# Nanobody designs against a Fis family transcriptional regulator

The target is a Fis family transcriptional regulator from Catenovulum.

Target sequence: MNKKQIKKTEKQIIEQLTKVCHLALAQIEGFVWLTHKVNYDQLQSSLIVICVFDTQASASQAQLKQQQITLKDWIVEHLKTVNICLNKPDKQIKLDNEQACEKQHQGNWHARISQL

Starting nanobody, numbered sequentially along the chain: QVQLVESGGGLVQAGGSLRLSCAVSGRTLSNYDNGWFRQAPGKEREFVATINWNDGSTLYADSVKGRFTISRDTAKNMVFLQMNSLKIEDTALYYCAVLEPTKVNVGPIYGFRAYWGQGTQVTVSS

Computed backbone of the complex, before any changes:
Amino acid sequence: MNKKQIKKTEKQIIEQLTKVCHLALAQIEGFVWLTHKVNYDQLQSSLIVICVFDTQASASQAQLKQQQITLKDWIVEHLKTVNICLNKPDKQIKLDNEQACEKQHQGNWHARISQL
Amino acid sequence: QVQLVESGGGLVQAGGSLRLSCAVSGRTLSNYDNGWFRQAPGKEREFVATINWNDGSTLYADSVKGRFTISRDTAKNMVFLQMNSLKIEDTALYYCAVLEPTKVNVGPIYGFRAYWGQGTQVTVSS
Repeated sequence: MNKKQIKKTEKQIIEQLTKVCHLALAQIEGFVWLTHKVNYDQLQSSLIVICVFDTQASASQAQLKQQQITLKDWIVEHLKTVNICLNKPDKQIKLDNEQACEKQHQGNWHARISQL
Repeated sequence: QVQLVESGGGLVQAGGSLRLSCAVSGRTLSNYDNGWFRQAPGKEREFVATINWNDGSTLYADSVKGRFTISRDTAKNMVFLQMNSLKIEDTALYYCAVLEPTKVNVGPIYGFRAYWGQGTQVTVSS
């Protein structure tokens, strides 16, 4: 993709994932923030969304309530409105938590996310 | 340690206007978003609007865009929601929120630690 296309696509991703963040903040207990990473040479296969919970317990509770499915559906649906279709959503959408990052990476999210 | 007090709710006829206020006190915050969320009876809480405290940039839910305006008074630590052209569907408990970012060094970050007020009721009648 050229630089103009990359800037437009990044803006669209940010706008759509911000809407998903608002849904999650409103409805999913323990959800704190999300982020994404992407290689624009391989957009649909490389886009990863990381949804972060405050604790391991709240992340586990969200899985028991099947809220990871809800997050996946919101992300897939919103990205589809800007013509971004994830190749493998179950692998490209990840749940994580602050306690795990603290325990395993001493709170260094850059290090933790770079291993993805 | 962050305290949020909403006010300005009430009963209003459809097509009318209300202005909600939120006073933020407690711990000093340097960079955060303020938001309004709402919950109608029997429904999930939903996003309404946010404003970034530092640069004033705003975001609105599609259902309120063009009718609602979020603003801030940085000197008084207050955020406001001007609601015009109210519809029966706008009936809800409206919550003020502070969205405080974490200290992370990664790409774009959406959301953060949220602090919630107690809510103020808005009831729109026909």

All structures and binding effects described here are computed predictions, and none has been measured.

## CDR2 and CDR3 against the target helix and strand

The first design, T50L/P108N, ranks worse than the starting nanobody, which remains the template for further mutations. In the template, T50 of CDR2 rests against target H22, while P108 of CDR3 touches target I14 and H36 and makes a backbone hydrogen bond to T35. The mutant cannot be placed reliably on the target, and the effects of its two mutations cannot be separated.

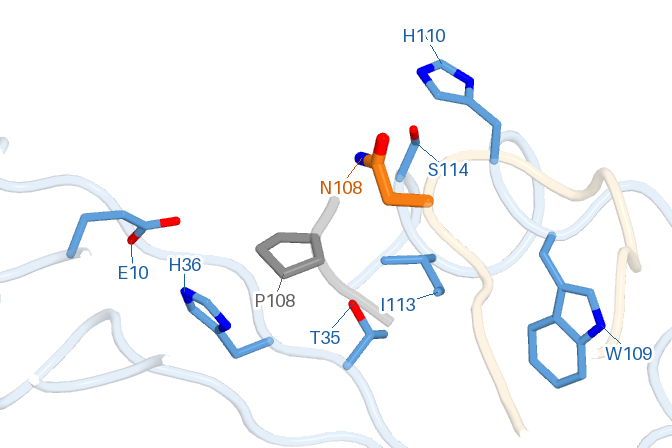
P108N, overlaid on the template's pose near target T35 and H36, with the old side chain gray, the new one orange and target residues blue. These views use one predicted model apiece and draw its polar contacts as dashes; the discussion ignores those that don't recur across predictions.

L99K also ranks worse. Binder L99, in CDR3, makes a hydrophobic contact with L25 on the target helix. The lysine version has no dependable pose, but a charge would plausibly be a poor partner for that nonpolar side chain.

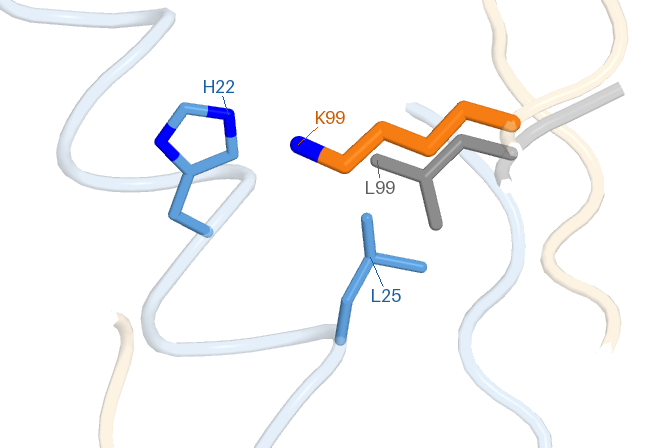
L99K beside target H22 and L25.

With Y110F/F112R, the design ranks worse than the template. Binder Y110 lies between target helix residues I14, L17, T18 and C21 and strand residues L34, T35 and H36. It hydrogen bonds to H36 and pairs its backbone with L34, while binder F112 pairs its backbone with target V32. The mutations remove a hydroxyl at one site and trade a ring for a charge at the other. Either could matter, and the new contacts are uncertain.

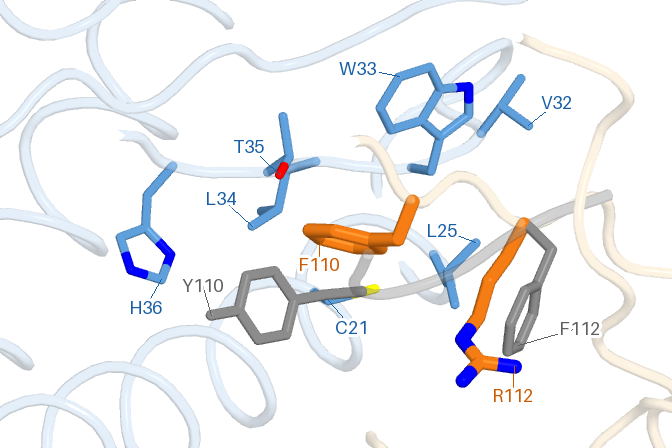
Y110F/F112R, overlaid on the template's pose, with target C21, L25 and V32 through H36.

G111A, between those two aromatic residues, ranks worse. The binder's glycine only grazes target C21, V32 and W33. No trustworthy pose emerges with alanine, which suggests that there is little room for a methyl group or that the loop needs a backbone shape that favors glycine.

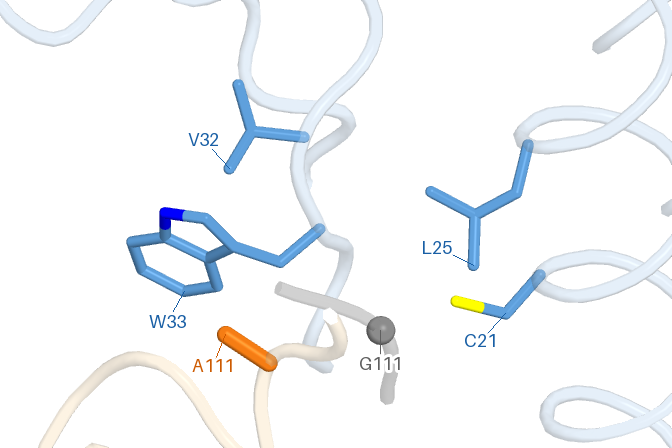
G111A among target C21, L25, V32 and W33.

F112Y ranks better and becomes the template. Tyrosine keeps the main-chain hydrogen bond to target V32, while elsewhere binder P108 loses its contact with target I14. The added hydroxyl might suit a partly exposed site, but the contacts do not explain the gain.

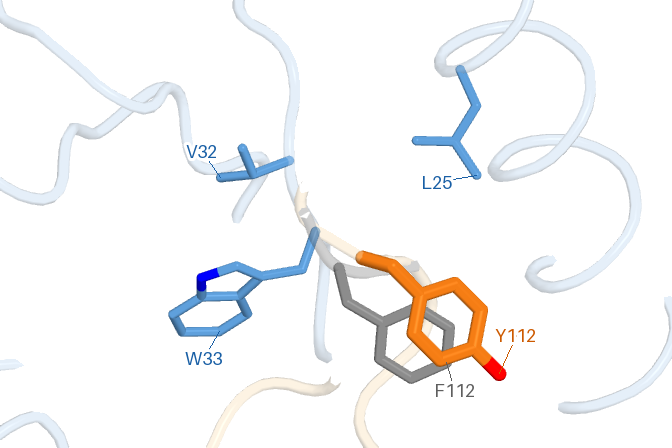
F112Y near target L25, V32 and W33.

## CDR3 side chains along the target strand

Against this template, G111M/Y112W ranks far worse. Both mutations add bulk where the binder runs alongside target V32, which G111 brushes and Y112 holds through its backbone. Crowding could disrupt that pairing, consistent with G111A, although there is no reliable pose to show it and neither mutation is isolated.

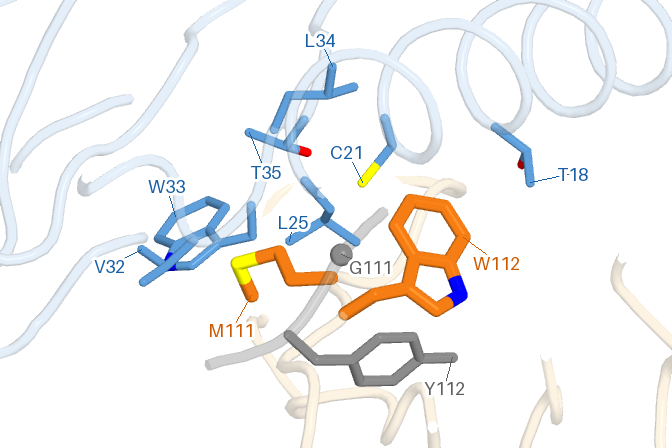
G111M/Y112W with target T18, C21, L25 and V32 through T35.

T102S/Y110W likewise ranks far worse. In CDR3, T102 leans on target W33, and serine lacks the methyl group that may support that contact. Tryptophan at binder position 110 may be too large for the space between helix and strand, or unable to reproduce tyrosine's hydrogen bond to target H36. Both ideas are inferences, since the mutant's placement is unresolved.

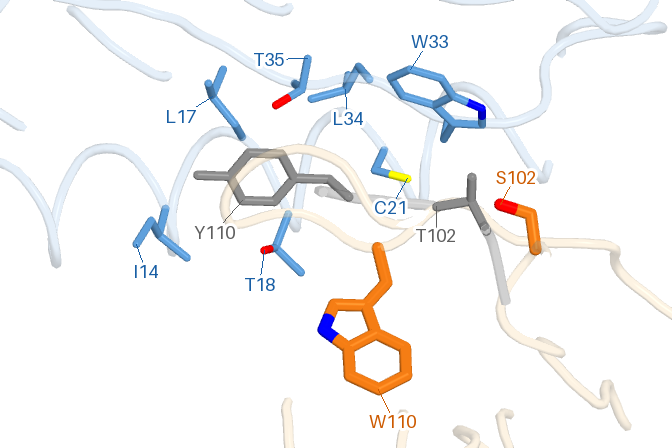
T102S/Y110W with target I14, L17, T18, C21 and W33 through T35.

The P108G/Y112R design ranks far worse and has no convincing pose. It replaces the rigid proline beside target T35 and H36 with flexible glycine, and the aromatic residue paired with target V32 with arginine. Both designs with arginine at binder position 112 fare poorly, but each carries another mutation that could be responsible.

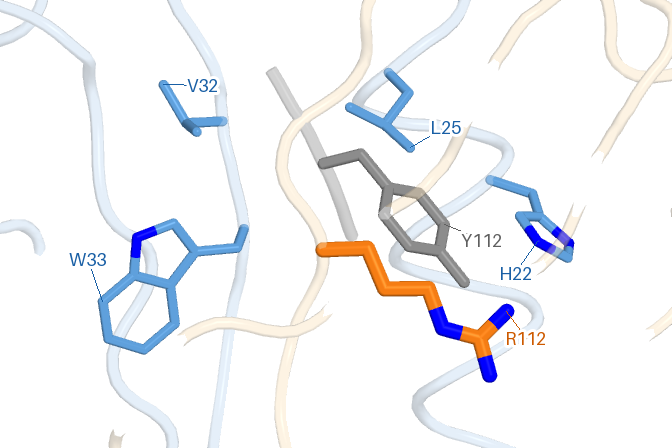
Y112R near target H22, L25, V32 and W33.

On its own, P108W ranks far worse. The template's proline sits against target H36 and hydrogen bonds through its backbone to T35, whereas tryptophan's contacts cannot be established. Its broad, rigid ring may fit poorly at this end of the target strand.

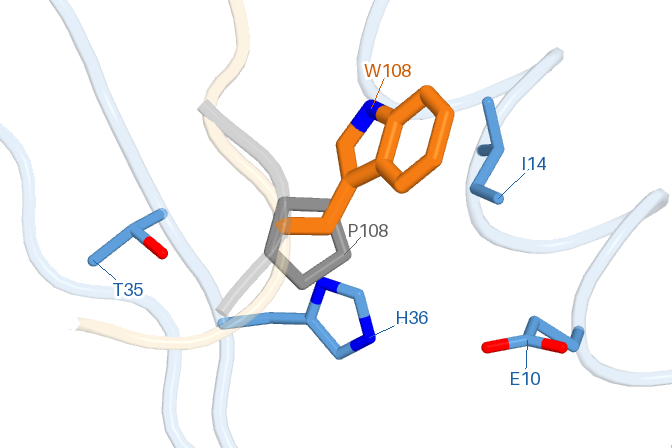
P108W with target E10, I14, T35 and H36.

Y110S/R113V gives a far worse ranking. Serine is too small to span the target helix and strand as binder Y110 does, and valine cannot keep the salt bridge between R113 of CDR3 and target E98. The mutant settles into no clear pose, and either loss could account for that.

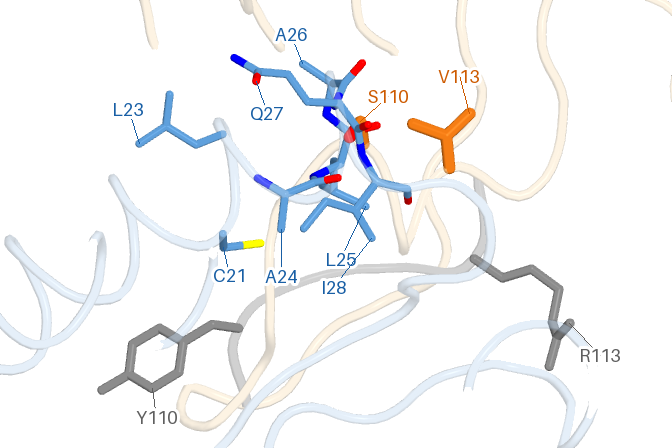
Y110S/R113V, overlaid on the template's pose, near target C21 and L23 through I28.

At the same positions, Y110H/R113S ranks far worse too. Histidine keeps a ring, but a smaller, more polar one that may pack less well against target I14, L17 and L34. Serine again removes the charge opposite target E98. With placement uncertain and both sites changed, the cost of each is unknown.

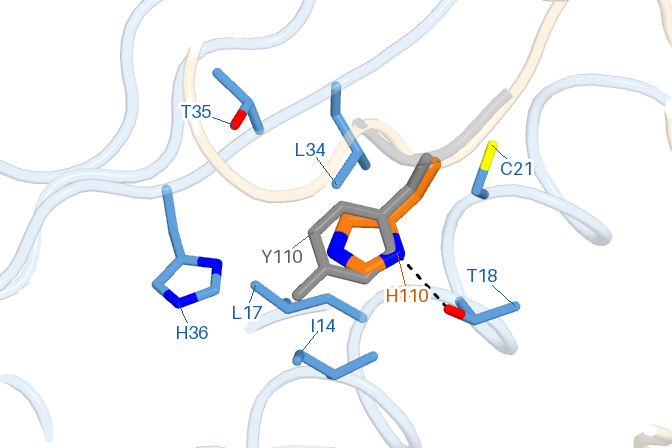
Y110H amid target I14, L17, T18, C21 and L34 through H36.

## The CDR loops and the surface around target I14, W33 and H110

D55G/P108R ranks far better, and both mutations join F112Y in the template. Binder R108 keeps the backbone hydrogen bond to target T35 and now lies against I14 instead of H36. Arginine's long, flexible chain may reach that hydrophobic residue while leaving its charged tip exposed. Position 55, in CDR2, has no consistent target contact as either aspartate or glycine. This makes R108 the more obvious explanation, but D55G could contribute through loop shape or overall charge.

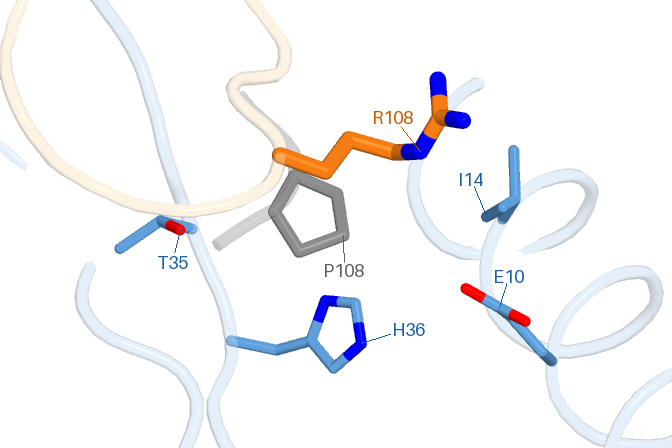
P108R with target E10, I14, T35 and H36.

Repeated on the new template, G111A ranks far worse. Glycine again makes only glancing contact with target C21, V32 and W33, and alanine again leaves the complex poorly defined. The same single mutation now hurts in two backgrounds, which strengthens the inference that this position needs glycine's size or backbone freedom.

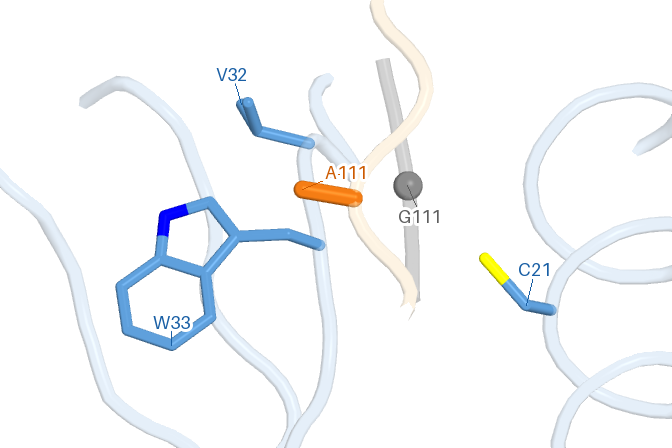
G111A beside target C21, V32 and W33.

T102N/R108K ranks worse, so the template stands. Binder N102 still touches target W33, and K108 retains both the packing against target I14 and the backbone hydrogen bond to T35. These unchanged contacts do not explain the drop. Asparagine's greater polarity or the loss of arginine's flat guanidinium group could be involved.

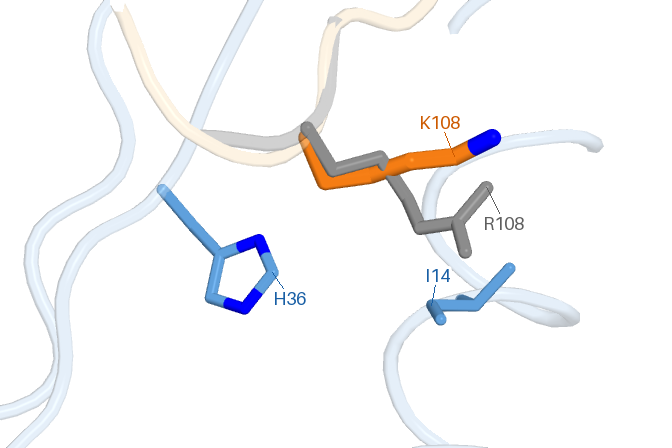
R108K near target I14 and H36.

The CDR3 pair N105D/A114V ranks better and is carried forward. Binder position 105 only skims target H110, whether it is asparagine or aspartate. Binder A114 has no persistent target contact, while V114 just reaches target L25. A little extra hydrophobic contact or a favorable charge effect may help, but such faint contacts cannot assign the gain to either mutation.

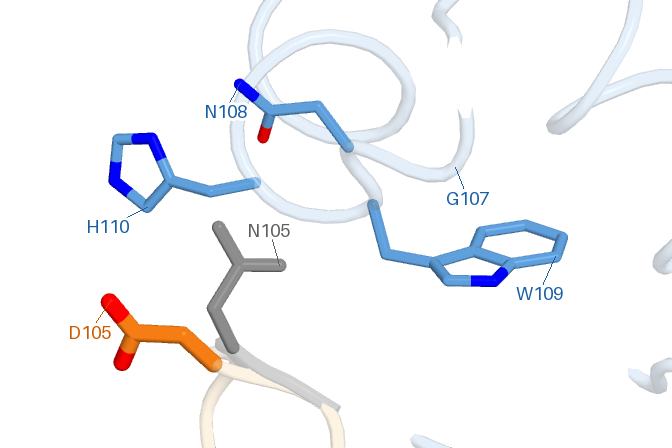
N105D beside target G107, N108, W109 and H110.

## The whole interface

The best design carries D55G/N105D/P108R/F112Y/A114V. It ranks far better than the starting nanobody, and its interface is predicted with confidence.

Final sequence: QVQLVESGGGLVQAGGSLRLSCAVSGRTLSNYDNGWFRQAPGKEREFVATINWNGGSTLYADSVKGRFTISRDTAKNMVFLQMNSLKIEDTALYYCAVLEPTKVDVGRIYGYRVYWGQGTQVTVSS

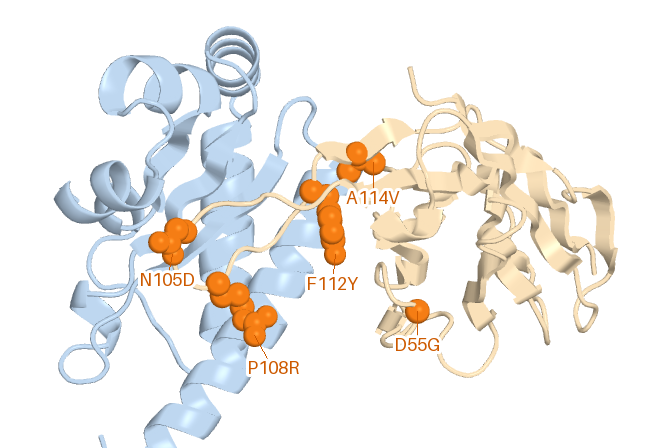
The final complex, with the target pale blue, the binder pale orange and side chains that differ from the start as orange spheres.

The predictions favor a CDR3 that runs along the target strand, with backbone hydrogen bonds from binder positions 108, 110 and 112 to target T35, L34 and V32, respectively. At its center, tyrosine at 110 fills the space between helix and strand and hydrogen bonds to target H36. Every design that replaces it ranks worse, though always with a second mutation. Single mutations support glycine at 111 and tyrosine over phenylalanine at 112. Arginine is favored at 108, against target I14, at least alongside G55, and D105 and V114 are favored as a pair.

Around this core, binder R113 supplies a positive charge for target E98. Binder T102, V104 and I109 offer branched side chains to target W33, while V104 and V106 cover target W109. On the target helix, H22 meets binder F47 and L59, A26 meets binder F37 and R45, and Q27 meets binder E44, although none of these five binder positions is varied.

The predictions argue against even a small side chain at binder position 111, tryptophan at 108 and lysine at 99. Less directly, because the evidence comes from paired mutations, they also disfavor replacing binder Y110, putting arginine or tryptophan at 112, and removing the charge at 113.